The target is proteinase inhibitor i42 chagasin, from Negativicutes.

Target sequence: MKLIDVFESDYGQIIILPMDATLRVFLEEKPSTGYRWQVEGRSNCLKMVSHEFLAKSDPAIGAGGTAVFYFKPVKPGYCSLSLKLWRSWEGDKSIIKQFQIAVSVISG

Starting nanobody, numbered sequentially along the chain: QVQLQESGGGLVQAGGSLRLSCAASGNIVSRYIMGWYRQAPGKEREFVAAIGLDGRTLYADSVKGRFTISRDNAKNTVYLQMNSLKPEDTAVYYCASNGNNYWGQGTQVTVSS

Modelled complex:
């Protein structure tokens, strides 16, 4: 199983992703604030297959953790992947953070 | 508010060169992945080139070795140097900011044989 991991520090990078790999995107989140990461727009070469939240092991410090988004390639090509951190009921004005990468899916 | 404006298109003979420019409002060229796309009549828009924040570049196979993407953060401008042009390169060329899914209005490139 091939995994390609990206983190908030990888903002703005071009990622090479084989067709047989899974892309995991790790983003900090504090769900108790109502802010959630959400995939923005469409990606022609990727599909999101799952999403989970990994809470910090010490809940006394805060309700934060890591949102982990799983993507699998659907076809070779170049596409963008963007996510926003917002309260969806408050609309785009509530966006406090963005994450973006570009993905080049290559045939294996 | 992001605004992108392409320029530098025109008519050129096969084998010739053109340099496209994409002027952006604000400081977005230093903050976003930038790219060039093209669309010929009756065809889907296709990827041409991209440049990441770390300076890595990626090219479509059909243009590798002939086209060069670059950026000038001080001028908030992205360039596409197109050499050894072929009639198949005839299209409207668009600059785009990957992070905003925003497109310019396009500039026509026509390559005659």
């Amino acid at each position: 199983m091939k995994l390609i991991d990206v983190f908030e520090s990888d903002y703005g990078q071009i990622i090479i992703l084989p067709m047989d790999a899974t892309l995991r995107v790790f983003l900090e989140e504090k769900p108790s604030t109502g802010y959630r990461w959400q995939v923005e727009g469409r990606s022609n070469c990727l599909k999101m297959v799952s999403h989970e939240f990994l809470a910090k092991s010490d809940p006394a410090i805060g309700a934060g953790g890591t949102a982990v988004f799983y993507f699998k390639p659907v076809k070779p090509g170049y596409c963008s992947l963007s996510l926003k951190l917002w309260r969806s009921w408050e609309g785009d004005k509530s966006i406090i953070k963005q994450f973006q990468i570009a993905v080049s899916v290559i045939s294996g | 508010q992001v605004q992108l404006q392409e320029s530098g298109g025109g008519l050129v003979q096969a084998g010739g060169s053109l340099r496209l420019s994409c002027a952006a409002s604000g400081n977005i060229v230093s903050r976003y992945i930038m790219g060039w796309y093209r669309q010929a009549p009756g065809k889907e828009r296709e990827f041409v080139a991209a440049i990441g924040l770390d300076g890595r570049t990626l090219y479509a196979d059909s243009v590798k070795g002939r086209f060069t993407i670059s950026r000038d953060n001080a001028k908030n401008t992205v360039y596409l140097q197109m050499n050894s042009l072929k009639p198949e390169d005839t299209a409207v060329y668009y600059c785009a900011s990957n992070g905003n899914n925003y497109w310019g209005q396009g500039t026509q490139v026509t390559v005659s044989s």

The structures here, and every judgment of whether a change helps or hurts binding, are computed rather than measured.

The first variant is A50→W in CDR2, where the binder's alanine rests against target Y78. Its predicted effect on target engagement is a large improvement over the starting design, so it becomes the reference. The tryptophan keeps Y78 and also reaches target I14, C79, A102 and V103, though binder L58 loses target S104. The broad indole ring probably covers a largely hydrophobic strand surface that a methyl group leaves exposed.

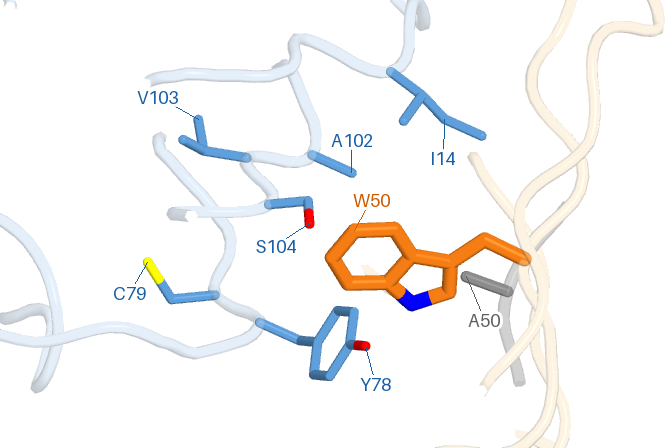
A50→W beside target I14, Y78 and A102, with the old side chain gray, the new one orange and target residues blue. Dashes in these pictures mark polar contacts in a single prediction; the text follows the consensus of the predictions, so the two can differ.

Next come W50→Y, T57→V, L58→F and N98→H. Besides W50's patch, the old residues cover target I14 (lightly, from T57), I14, I16 and Y78 (from L58), and S80 (from N98 in CDR3). The modelled grip is far looser than the reference's. No reliable bound arrangement emerges. Shrinking one ring while adding another nearby may spoil the fit, but no single swap can be blamed.

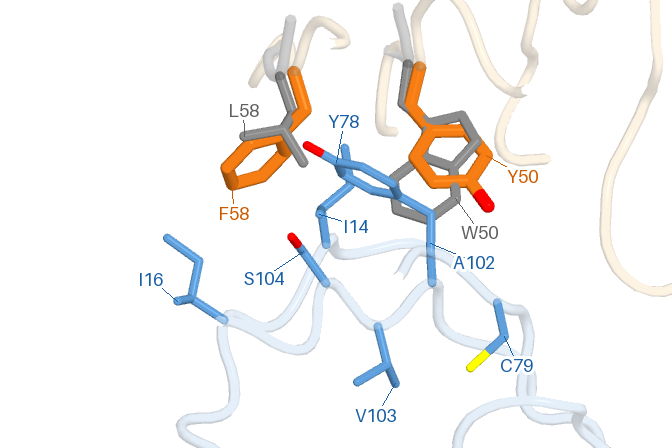
W50→Y and L58→F with target I14, I16, Y78 and A102.

Another variant combines R31→D, Y32→L, G52→E and L58→I. In CDR1, R31 makes a backbone hydrogen bond to target Y11 and Y32 lies against target Q100. G52 grazes target G12 and I14, and L58 sits on its hydrophobic patch. The computed binding call is a large loss. The placement becomes uncertain, perhaps because glutamate brings bulk and charge where glycine had neither.

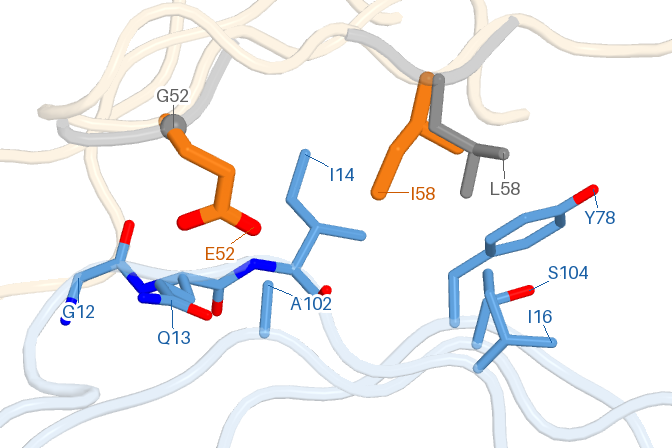
L58→I and G52→E, overlaid on the earlier design's pose, near target G12, Q13, I14 and Y78.

Y32→L on its own replaces the ring lying against target Q100. Predicted engagement falls relative to the reference. Leucine only brushes target Y11 and Q100, and a new backbone hydrogen bond between binder N98 and target Q100 doesn't compensate. The flat ring probably covers the glutamine better in this setting.

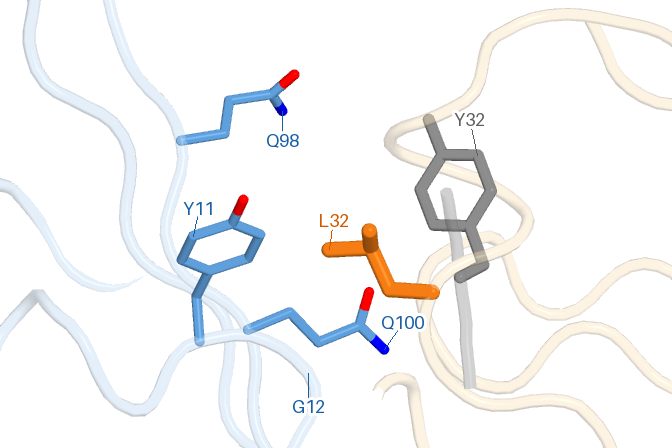
Y32→L with target Y11, G12, Q98 and Q100.

I51→T, D54→N, R56→H and L58→M all fall in CDR2. I51 and R56 skim target I14, D54 skims target Q13, and L58 meets target I14, I16 and Y78. This variant is expected to hold the target more loosely than the reference. Methionine keeps leucine's partners and adds target S104, while the other positions stay peripheral, so the contacts don't explain the drop.

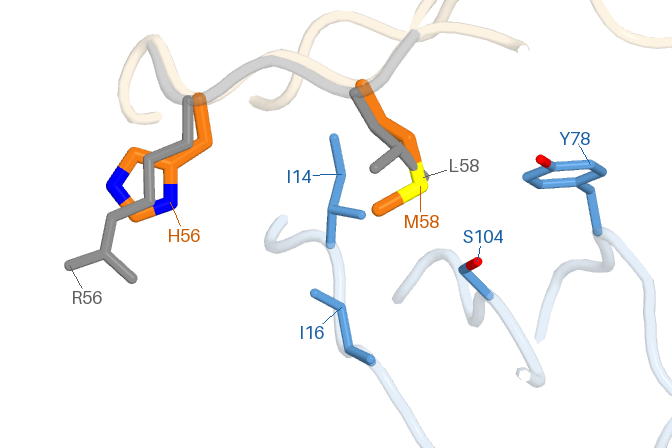
L58→M and R56→H with target I14, I16, Y78 and S104.

L58→K changes only the leucine against target I14, I16 and Y78. The prediction is a large loss of binding, with no dependable complex. The likely reason is that lysine brings a charge to a greasy patch, where it would have to shed water and get little in return.

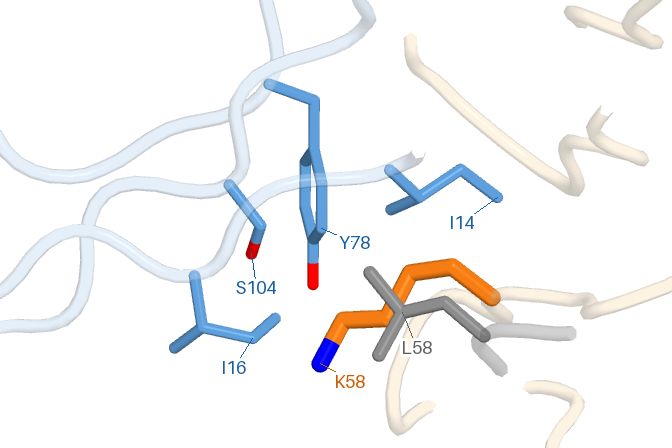
L58→K with target I14, I16, Y78 and S104.

Now take I33→R, D54→Y, R56→V and T57→R. Binder I33 nestles against target G12, I101 and A102, while D54 has slight contact with target Q13, and R56 and T57 with target I14. Modelled engagement is greatly reduced, and the binder has no convincing placement. A long, charged arginine in I33's nonpolar site is a plausible cause, although it isn't tested alone.

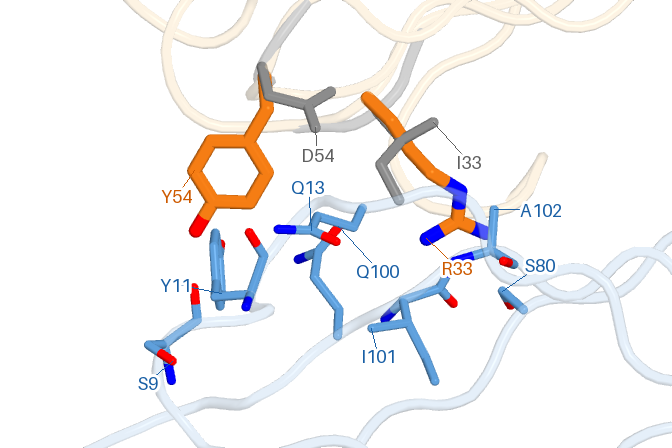
I33→R and D54→Y, overlaid on the earlier design's pose, near target Y11, Q13, I101 and A102.

Y32→S, I33→W and L53→T alter the contacts with target Q100, with the G12/I101/A102 site and with the Y11 loop, respectively. L53 leans on target Y11 and G12, and its backbone hydrogen-bonds to that of G12. The predicted grip is much weaker than before, and the docking is unreliable. Tryptophan may crowd its site while serine and threonine give up covered surface.

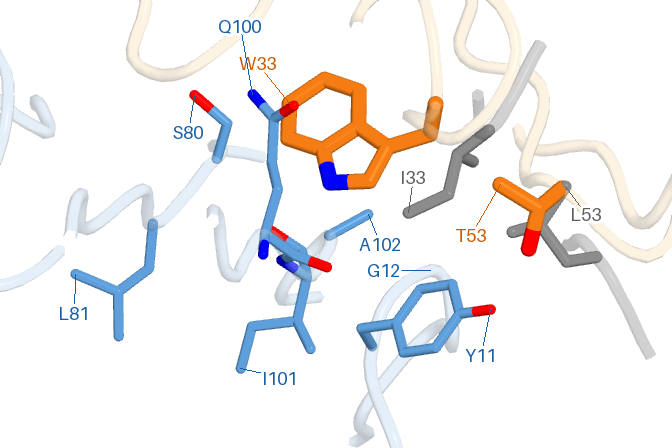
I33→W and L53→T with target Y11, G12, I101 and A102.

Y32→H, W50→S and G52→A involve the ring on target Q100, the tryptophan spanning target I14 to V103, and the glycine beside target G12 and I14. Binding is computed to suffer a large loss, with no trustworthy bound structure. Small, polar serine is the natural suspect, since it cannot replace the indole's hydrophobic surface.

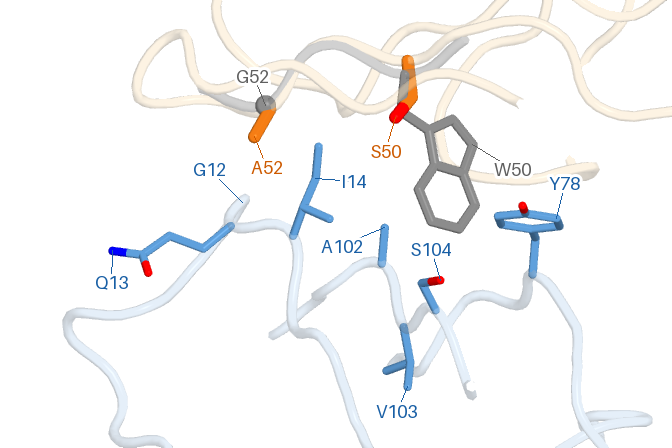
W50→S and G52→A, overlaid on the earlier design's pose, near target G12, I14, Y78 and A102.

G52→D alone adds a side chain where glycine just grazes target G12 and I14. The predicted effect is reduced engagement. Yet aspartate presses against target Q13 and I14 and hydrogen-bonds to the I14 backbone. Partly burying a carboxylate may cost more than those contacts repay.

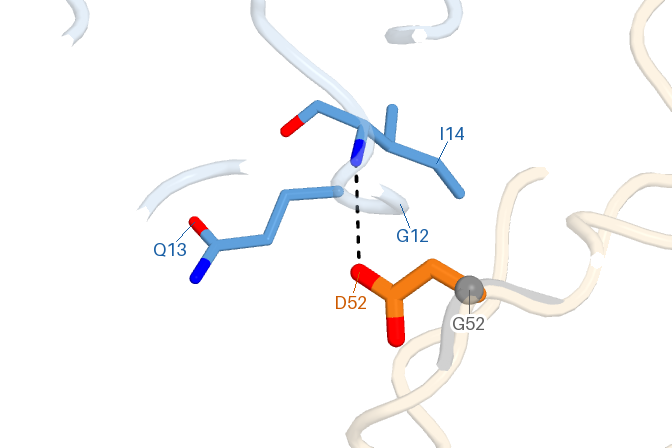
G52→D with target G12, Q13 and I14.

R31→K, W50→A and G99→A change the residue bonded to target Y11, the central tryptophan, and a CDR3 glycine that skims target S82 and Q100. The modelled hold is far looser than the reference's. A50 retains only target Y78, and binder L58 regains target S104. K31 loses the hydrogen bond, and A99 just brushes target Q100. Undoing the first swap probably accounts for much of the damage.

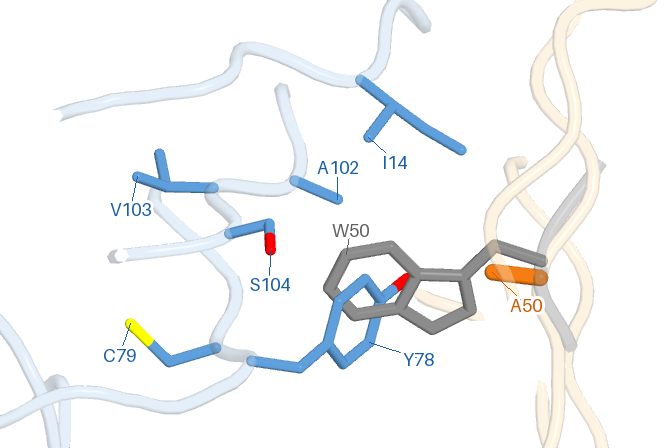
W50→A with target I14, Y78, C79, A102 and V103.

I33→W, I51→F and N98→L replace residues touching the target's G12/I101/A102 site, I14 (faintly) and S80, respectively. The computed call is a large loss, and no well-defined complex forms. Extra hydrophobic bulk may not fit here, and leucine offers a serine hydroxyl no polar partner. Both variants containing W33 fare badly, though neither isolates it.

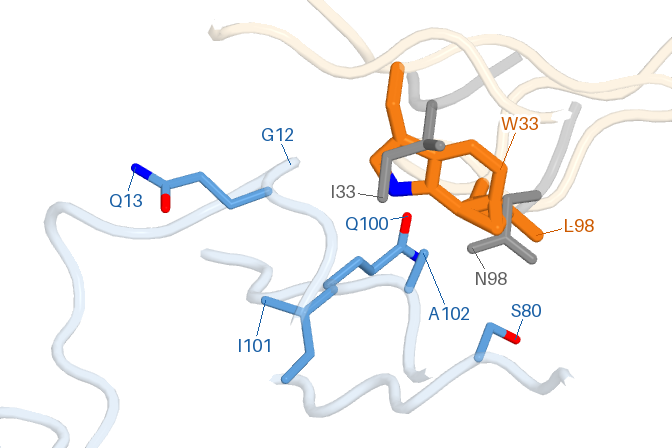
I33→W and N98→L with target G12, S80, I101 and A102.

N98→E, G99→A and N100→A sit together in CDR3. N98 rests on target S80, G99 skims target S82 and Q100, and binder N100 has no lasting contact. Predicted engagement improves, and this becomes the reference, carrying W50 with it. E98 hydrogen-bonds to target S80, A99 settles against target Q100, and A100 touches it lightly. Glutamate's longer reach and alanine's methyl may seat the loop better, but the credit belongs to the group.

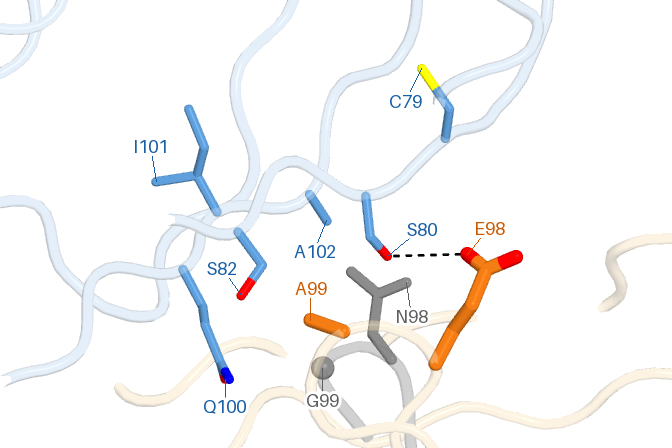
N98→E and G99→A with target S80, S82 and Q100.

D54→G removes a side chain in slight contact with target Q13. The expected grip is looser than the new reference's. Glycine keeps no persistent contact, so that light touch may matter, or the added flexibility may unsettle the CDR2 turn.

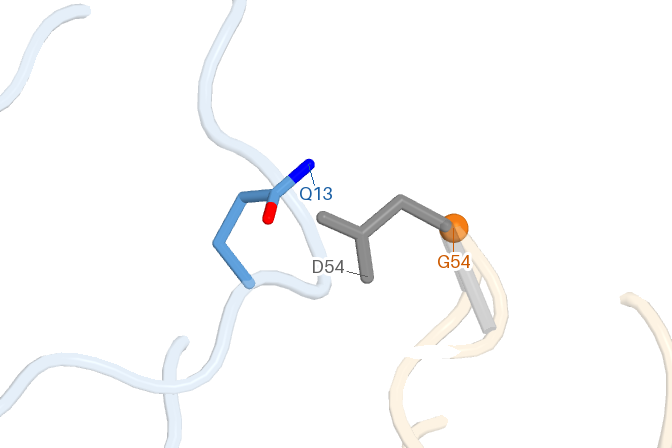
D54→G with target Q13.

R31→K, Y32→L, G52→A and D54→N gather around the target's Y11–Q13 loop. R31 has its backbone bond to target Y11, Y32 covers target Q100, G52 grazes target G12 and I14, and D54 skims target Q13. The predicted call is a gain, and all these swaps enter the reference. K31 keeps the bond, and L32 only brushes target Y11 and Q100. A52 now fits against target Q13 and I14, apparently filling space without aspartate's charge, while N54 contacts and hydrogen-bonds to Q13. Those contacts may explain the gain, but each swap has also appeared in a losing variant, and Y32→L hurts alone, so context seems to matter.

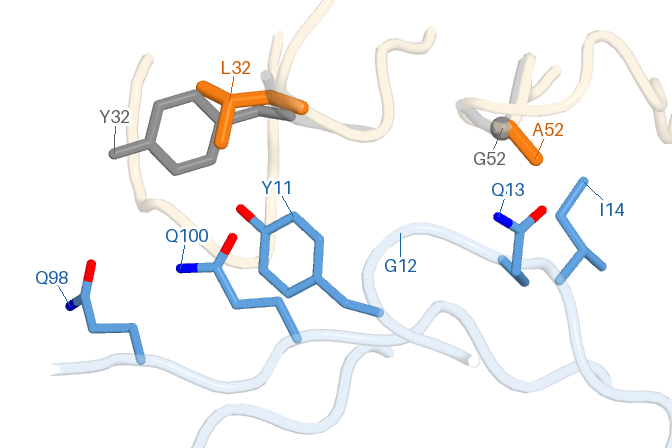
G52→A and Y32→L with target Y11, Q13, I14 and Q100.

K31→Y, W50→V, R56→L and L58→I act on that reference. K31 bonds to target Y11, W50's patch now includes target S104, R56 hydrogen-bonds to the backbone of target I14, and L58 meets target I14 and Y78. Modelled engagement drops sharply, leaving no credible placement. Valine is probably too small to stand in for tryptophan, and leucine's side chain cannot donate a hydrogen bond as arginine's can.

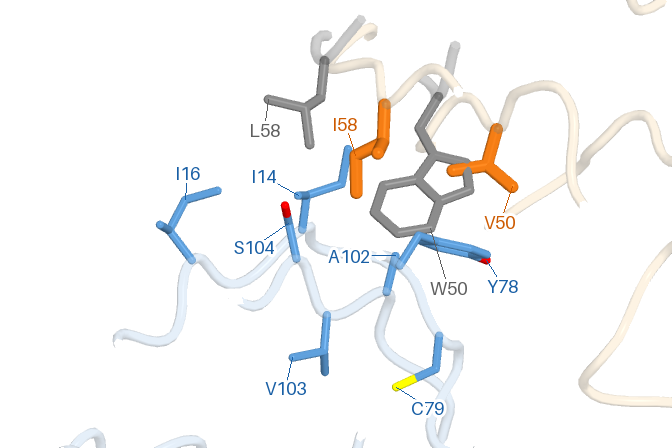
W50→V and L58→I with target I14, I16, Y78 and A102.

The best design overall carries R31→K, Y32→L, A50→W, G52→A, D54→N, N98→E, G99→A and N100→A. It is predicted to bind far better than the start, with a confidently modelled interface.

Final sequence: QVQLQESGGGLVQAGGSLRLSCAASGNIVSKLIMGWYRQAPGKEREFVAWIALNGRTLYADSVKGRFTISRDNAKNTVYLQMNSLKPEDTAVYYCASEAANYWGQGTQVTVSS

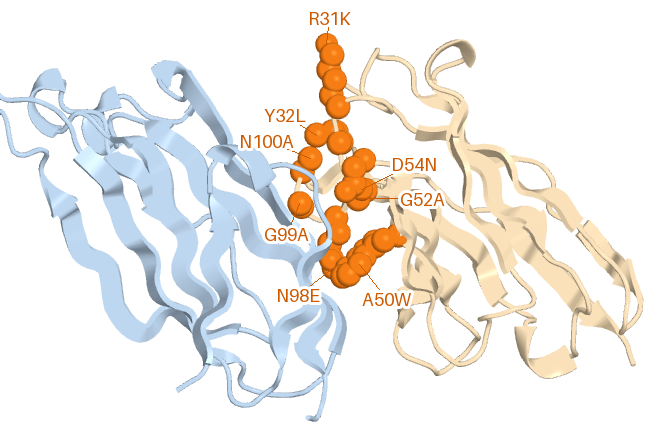
The whole final complex, with the target pale blue, the binder pale orange and side chains that differ from the start as orange spheres.

For this target, the predictions favor hydrophobic cover over the strands around I14, Y78 and A102. Binder W50 has the clearest support, and every variant replacing it does much worse. Around it, the best design keeps framework F47 on target Y78, L58 on target I14 and Y78, and the compact I33 against target G12, I101 and A102.

At the edges, the predictions favor close fit and hydrogen bonds. Along the target's Y11–I14 stretch, that means backbone bonds from binder K31 and L53, a small neutral residue at 52, an amide at 54 for target Q13, and R56 reaching the target I14 backbone. In CDR3, it means E98 as a polar partner for target S80, and a small A99 against target Q100, with its backbone bonded to S80. The evidence for these comes mostly from combined swaps.

The single swaps argue against lysine at binder position 58, aspartate at 52, glycine at 54, and leucine at 32 without accompanying changes. Smaller residues at 50 and bulky or charged ones at 33 also look unfavorable.